# Substitutions in a minibinder against a bacterial thioesterase domain

The target is a bacterial thioesterase domain-containing protein.

Target sequence: MDTISEHAAAHSKALIEHPYQRYCGLELLEQRTGYCKCRFEVTEAIDNLSHTLHGGVIYSMLDVASMLATLPLLAADEYALTNSFSSSLMSATSLRTEVVIEAEVIRSGRNLIFTQSSAWKTGPQGKRTQIASAQLSKLRFKRQW

Starting binder: SKEWFKQAFKEAIEILHMLGATREQLEDFYEEFKEVLEEIDEDFSELIEELKEFLEEFLEENQ

Computed backbone of the complex, before any changes:
């Protein structure tokens, strides 16, 4: 059984329930060490002038998903923060479309964590289309005050 | 690219320092960054030396 620690669960809950994530409608579907799966629906609150998903929202949700994949790897006194983010937008996504994001830790080191995230939509015949991808690096450090 | 790695390293060192990383922690970060670069199928030896020089200078200036 892949059970995440109490501190990782608490941090993940705080992240998911933060006002911005709630505004975007992000829901956590699955989380385990080094992996997560999330979803949200494209609403008018997060669209653009063409009534498709705002690019900035997809970038931020890719980043949040990568952190949710990372949190179970961190000790209680550790933090991580994204220091590099590279992304490609591949397809526009219309209103009322469900977006599924998967994130995976590729490499977990002493000071550096590398992740990748991908976002997908499903068409009428069950055909999955990739909407975006991201590759990220995160700094891993201990809080010292 | 070489310039991307260099900028990423410099920014990371500055961030870690502001967050309270010790000299030992910054040196360990360099060693891991070097390990990552050495695993890439491309010759980064000149960059690795440049990063070491940057770190040494940074540590001297932030005594």
């Amino acid at each position: 059984m892949d059970t995440i620690s109490e501190h990782a669960a608490a941090h993940s809950k705080a992240l998911i329930e933060h006002p911005y994530q709630r505004y975007c409608g992000l829901e956590l579907l699955e989380q385990r060490t080094g992996y997560c799966k999330c979803r949200f629906e494209v609403t008018e609150a997060i669209d653009n002038l063409s009534h498709t998903l705002h690019g900035g929202v997809i970038y931020s949700m890719l980043d949040v998903a990568s952190m949710l994949a990372t949190l179970p790897l961190l000790a209680a006194d550790e933090y991580a923060l994204t220091n590099s983010f590279s992304s490609s937008l591949m397809s526009a996504t219309s209103l009322r479309t469900e977006v599924v994001i998967e994130a995976e830790v590729i490499r977990s080191g002493r000071n550096l964590i590398f992740t990748q995230s991908s976002a997908w939509k499903t068409g009428p015949q069950g055909k999955r289309t990739q909407i975006a991808s991201a590759q990220l690096s995160k700094l891993r450090f201990k809080r010292q005050w | 690219s070489k310039e991307w790695f260099k900028q990423a390293f410099k920014e990371a060192i500055e961030i870690l320092h502001m967050l309270g990383a010790t000299r030992e922690q910054l040196e360990d970060f360099y060693e891991e960054f070097k390990e990552v670069l050495e695993e890439i199928d491309e010759d980064f030896s000149e960059l690795i030396e440049e990063l070491k020089e940057f770190l040494e200078e940074f540590l001297e200036e932030n005594q």

All structures and binding effects here are computed predictions that experiments would have to confirm.

## Trial 1: D28I, F29D, E32D

In binder helix 2, D28 forms a salt bridge with target R110, F29 rests against target N111, L112 and L139, and E32 hydrogen-bonds to the target's R110–N111 loop. How does the variant compare with the starting design?

Result: It probably underperforms. No reliable bound arrangement emerges. Removing a charge, putting another on a hydrophobic surface and shortening E32 could each contribute.

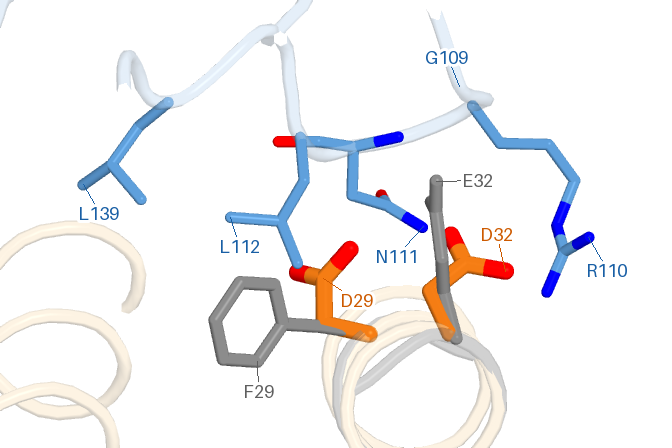
E32D and F29D superimposed near target G109–L112 and L139, with old side chains gray, new ones orange and target residues blue. Dashes in these pictures mark polar contacts in a single prediction; some don't hold up in repeat predictions, and the text doesn't count them.

## Trial 2: W4F, A12G

In binder helix 1, W4 touches target S84 and A12 touches target L139. True or false: the variant binds less tightly than the starting design.

Result: False; it is predicted to bind more tightly, and both substitutions are kept. F4 lies against target S84–S86, F114, Q135 and L136, binder F5 gains target F114, and G12 only grazes the surface. The smaller side chains may together let the helix settle closer.

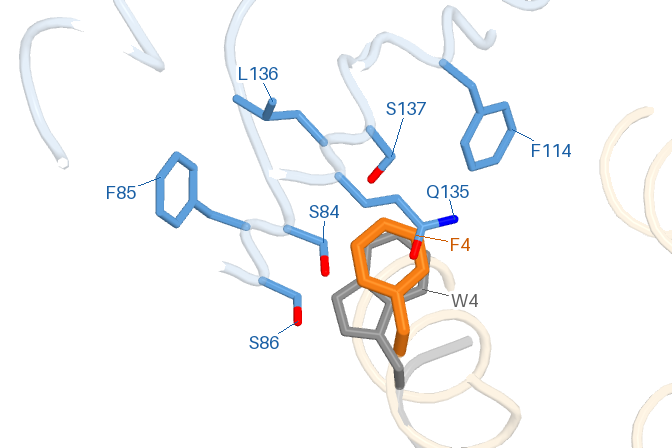
W4F, with the binders superimposed, near target S84–S86, F114 and Q135–S137.

## Trial 3: A8Y, G20T

The backbone of binder A8 hydrogen-bonds to target N83, while loop residue G20 brushes target Q144. Is affinity likely to rise or fall?

Result: It is likely to fall. Y8 reaches target S84, L112 and S137, hydrogen-bonding to the last, and T20 stays peripheral. Binder F4 loses target S84, S86 and F114, suggesting that the new ring crowds its neighbor.

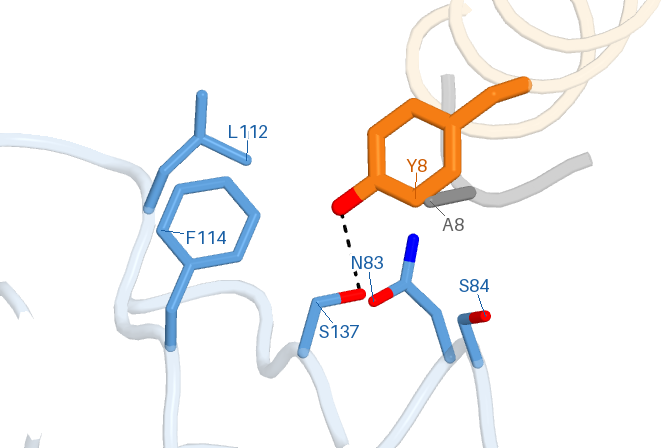
A8Y near target N83, S84, L112, F114 and S137.

## Trial 4: E11N, L16R, F33M

Binder E11 grazes target N83, L16 lies against target L139, and F33 against target L112. Does the variant give the target a stronger partner than the best design so far?

Result: Yes, a stronger one is predicted, and all three substitutions carry forward. R16 hydrogen-bonds to the backbone of target N111 and R140, flexible M33 touches target L112 and F114, and N11 still makes little contact. Arginine's reach may help, but its share is not isolated.

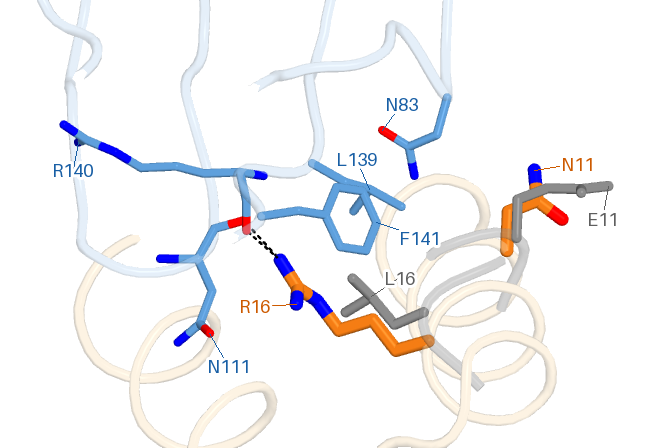
L16R and E11N near target N83, N111 and L139–F141.

## Trial 5: A8L, G12F

Binder A8 bonds to target N83 through its backbone, and G12 skims target N83 and L139. Is binding increased, decreased or unchanged?

Result: Predicted binding is greatly decreased. The variant finds no dependable position, plausibly because the added bulk holds helix 1 away from the target's strands.

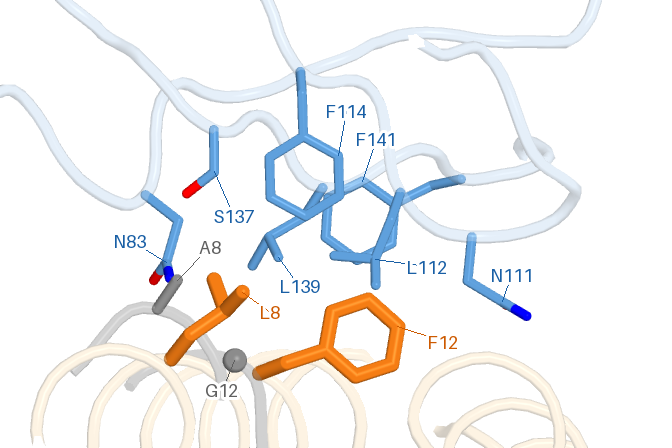
A8L and G12F near target N83, L112, F114, S137 and L139.

## Trial 6: L19W, D28S, E32Q

Binder L19 touches target F141, and D28 pairs with target R110. Binder E32 pairs with target R107 and hydrogen-bonds along the target's R110–L112 backbone. How does the variant compare with the best design so far?

Result: It probably underperforms by a wide margin. Its placement is uncertain. Neutralizing two acids that face arginines is a likely cause, though the bulky tryptophan may also matter.

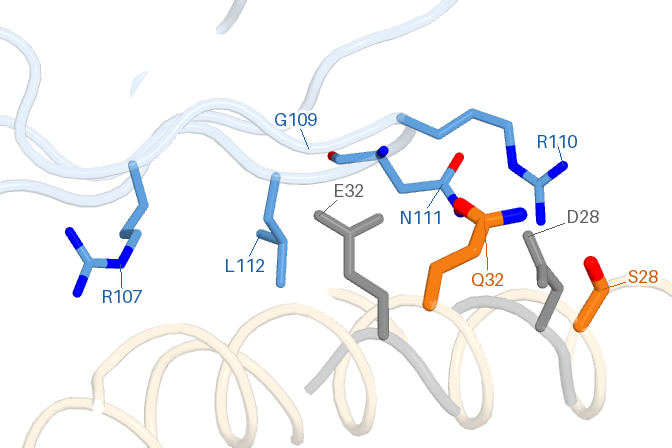
E32Q and D28S near target R107 and G109–L112.

## Trial 7: F4D, A8Y, E39D

Binder F4 covers target S84, F114 and Q135–S137, A8 bonds to target N83, and E39 pairs with target R107. True or false: the variant binds less tightly than the best design so far.

Result: True; predicted binding is far weaker. D39 keeps the salt bridge and Y8 spreads across the target's strands, but D4 makes no lasting contact. Y8's new contacts apparently cannot make up for the missing ring at position 4.

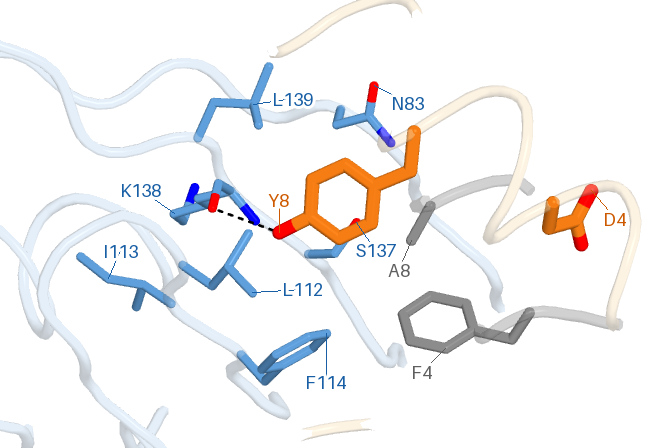
A8Y and F4D near target N83, L112–F114 and S137–L139.

## Trial 8: F4L, E32Y

Binder F4 sits on the strands around target F114, while E32 engages target R107 and the adjoining loop. Is the variant likely to gain or lose affinity?

Result: It is likely to lose a great deal. No convincing complex is modelled. Leucine lacks the flat ring and tyrosine lacks the negative charge, and either loss could be responsible.

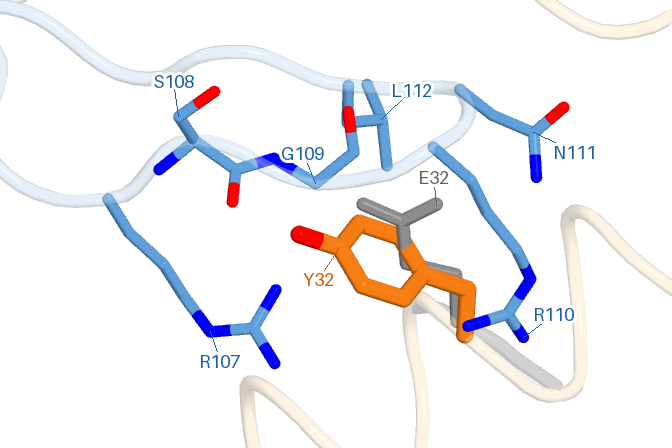
E32Y, with the binders superimposed, near target R107–L112.

## Trial 9: D28N, E31A, E35M

Binder D28 and E35 form salt bridges with target R110, which E31 only brushes. Does the variant make a stronger partner than the best design so far?

Result: No, it is predicted to be weaker. N28 just reaches target N111, while A31 and M35 have no stable contact. Target R110 loses its acidic partners, which probably explains the decline.

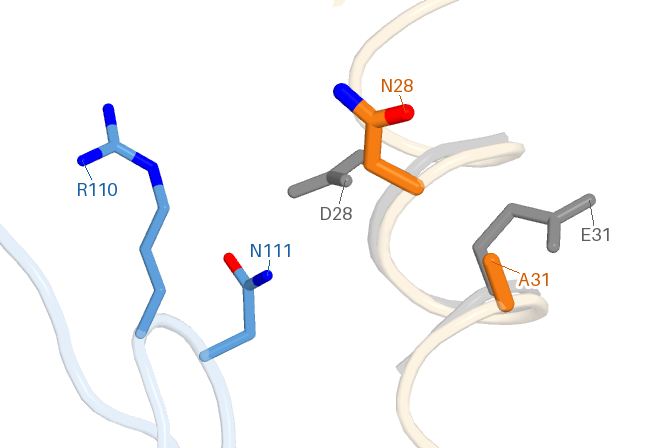
D28N and E31A near target R110 and N111.

## Trial 10: A8L, E32R

Binder A8 lies beside target N83, and E32 links target R107 with the R110–L112 backbone. Is binding increased, decreased or unchanged?

Result: Computed binding is sharply decreased. No trustworthy arrangement appears. R32 would bring positive charge between target R107 and R110, and L8 may add crowding.

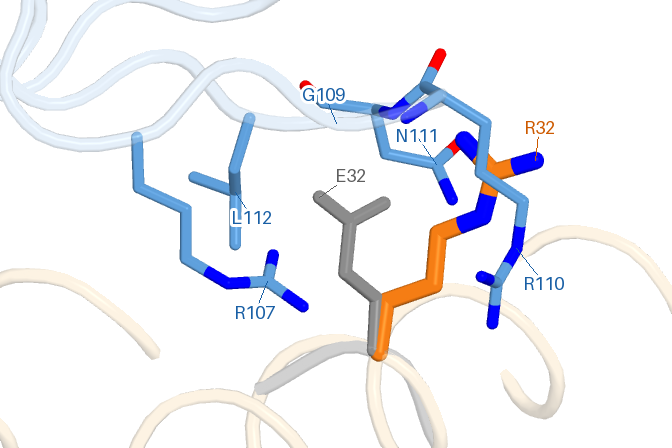
E32R, with the binders superimposed, near target R107 and G109–L112.

## Trial 11: S1H, F4L, I15W

Binder S1 grazes target Q135, F4 covers the patch around target F114, and I15 touches target L139. How does the variant compare with the best design so far?

Result: It probably underperforms badly. W15 reaches target L139 and F141, but neither H1 nor L4 holds a contact, and binder M33 loses target F114. This again suggests that leucine cannot replace the ring at position 4.

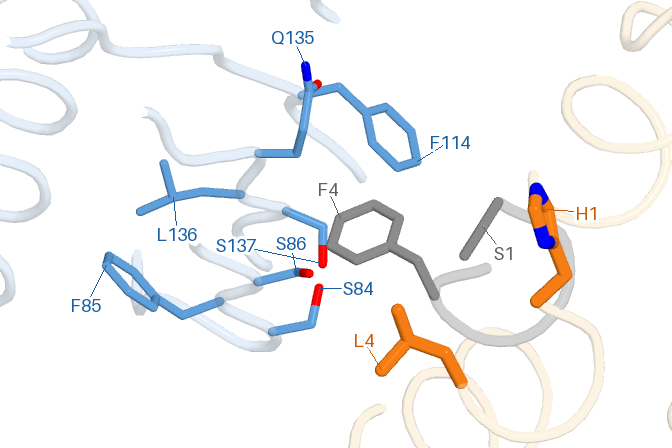
F4L and S1H near target S84–S86, F114 and Q135–S137.

## Trial 12: A8T, L19H

Binder A8 offers target N83 a backbone hydrogen bond, and L19 leans on target F141. True or false: the variant binds less tightly than the best design so far.

Result: False; tighter binding is predicted, and both substitutions stay. T8 keeps the N83 bond, hydrogen-bonds to target S84 and S137, and touches target F114. H19 retains target F141. Threonine seems compact enough to fit while offering the serines a hydroxyl, although H19 may contribute too.

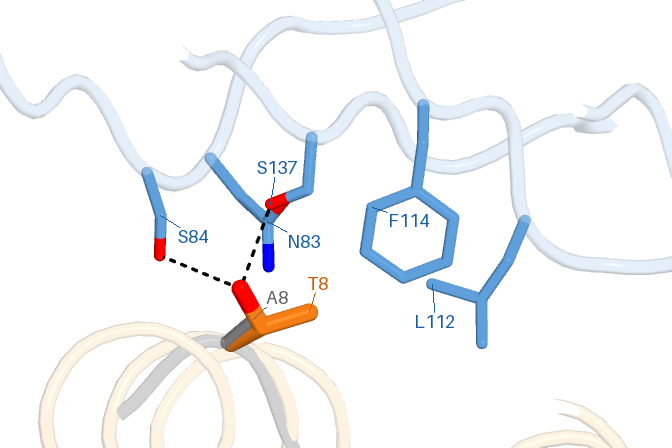
A8T near target N83, S84, L112, F114 and S137.

## Trial 13: F5Y, F29L

Binder F5 rests against target F114, and F29 against target N111, L112 and L139. Is affinity likely to rise or fall?

Result: It is likely to rise, and both substitutions are retained. Y5 keeps target F114, while L29 gives up target L139. Binder T8 gains target L112 but loses its side-chain bond to target S84, and I15 gains target F141. The helices may settle slightly differently, but the contacts do not clearly explain the gain.

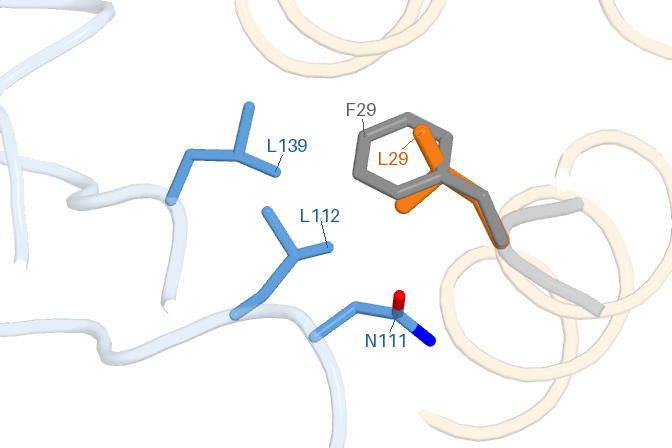
F29L near target N111, L112 and L139.

## Trial 14: F4H, V36Y

Binder F4 touches target S84, F114 and Q135–S137, and V36 touches target R107 and F114. Does the variant make a stronger partner than the best design so far?

Result: No, a weaker one is expected. H4 hydrogen-bonds to target S84 but loses F114 and S137, while Y36 keeps valine's partners. The smaller, more polar ring at position 4 probably suits this patch less well.

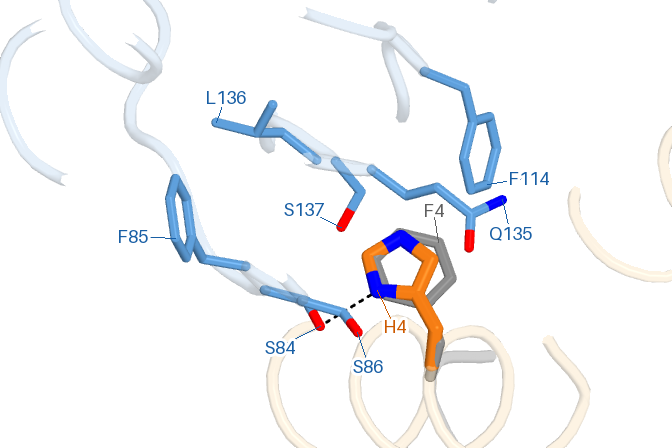
F4H near target S84–S86, F114 and Q135–S137.

## Trial 15: T8V, R16K

Binder T8 hydrogen-bonds to target S137 and its backbone to N83. Binder R16 bonds to target N111 and the R140 backbone. Is binding increased, decreased or unchanged?

Result: Predicted binding is decreased. V8 loses the S137 bond and its contact with target L112, while K16 keeps target R140 but loses N111. Valine matches threonine's shape without the hydroxyl, which may be the cost, though the lysine cannot be ruled out.

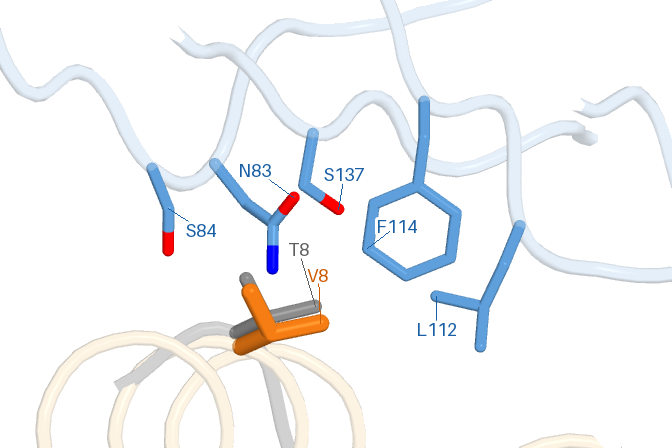
T8V near target N83, S84, L112, F114 and S137.

## Trial 16: R16Q, M33I

Binder R16 contacts target N111, L139 and R140, and M33 touches target F114. How does the variant compare with the best design so far?

Result: It probably matches it, and neither substitution is kept. Q16 retains only the bond to target N111, and I33 shifts to target L112. Binder F4 and H19 gain hydrogen bonds to target S84 and Y79, respectively, which may compensate. Position 16 apparently need not be charged.

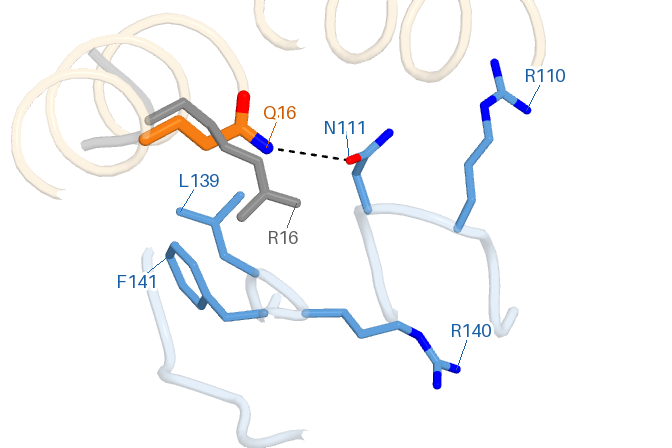
R16Q near target R110, N111 and L139–F141.

## The final design

The best design comes from trial 13 and carries W4F, F5Y, A8T, E11N, A12G, L16R, L19H, F29L and F33M. It is predicted to bind far better than the starting design, with a confidently modelled interface.

Final binder: SKEFYKQTFKNGIEIRHMHGATREQLEDLYEEMKEVLEEIDEDFSELIEELKEFLEEFLEENQ

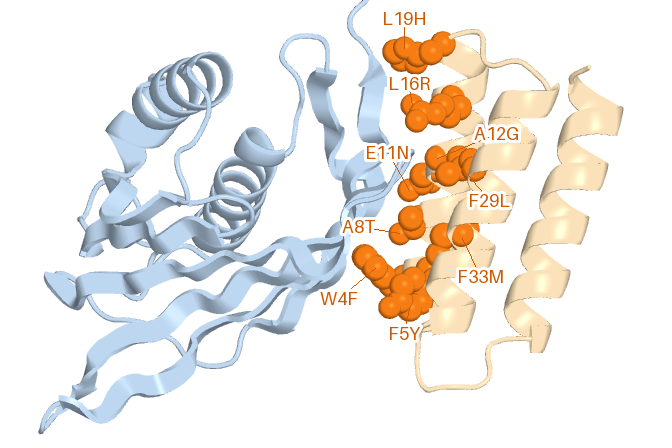
The final complex, with the target pale blue, the binder pale orange and the substituted side chains as orange spheres.

## What this target wants from a binder

On binder helix 1, the predictions favor phenylalanine at position 4 against target S84, F114 and Q135–S137. They also favor compact threonine at 8, bonding to target S137, and a very small residue at 12. Binder I15 and H19 cover the patch formed by target L139 and F141, while arginine or glutamine at 16 can hydrogen-bond to target N111.

On helix 2, they favor acids: D28 and E35 for target R110, E39 for target R107, and E32 for both R107 and the loop backbone. Moderately sized hydrophobic residues at binder positions 29, 33 and 36 cover target L112 and F114.

The predictions argue against bulk at binder positions 8 and 12, against leucine, aspartate or histidine at 4, against replacing E32, and against removing the acids around target R110. Every trial combines substitutions, so these preferences for individual positions remain inferences.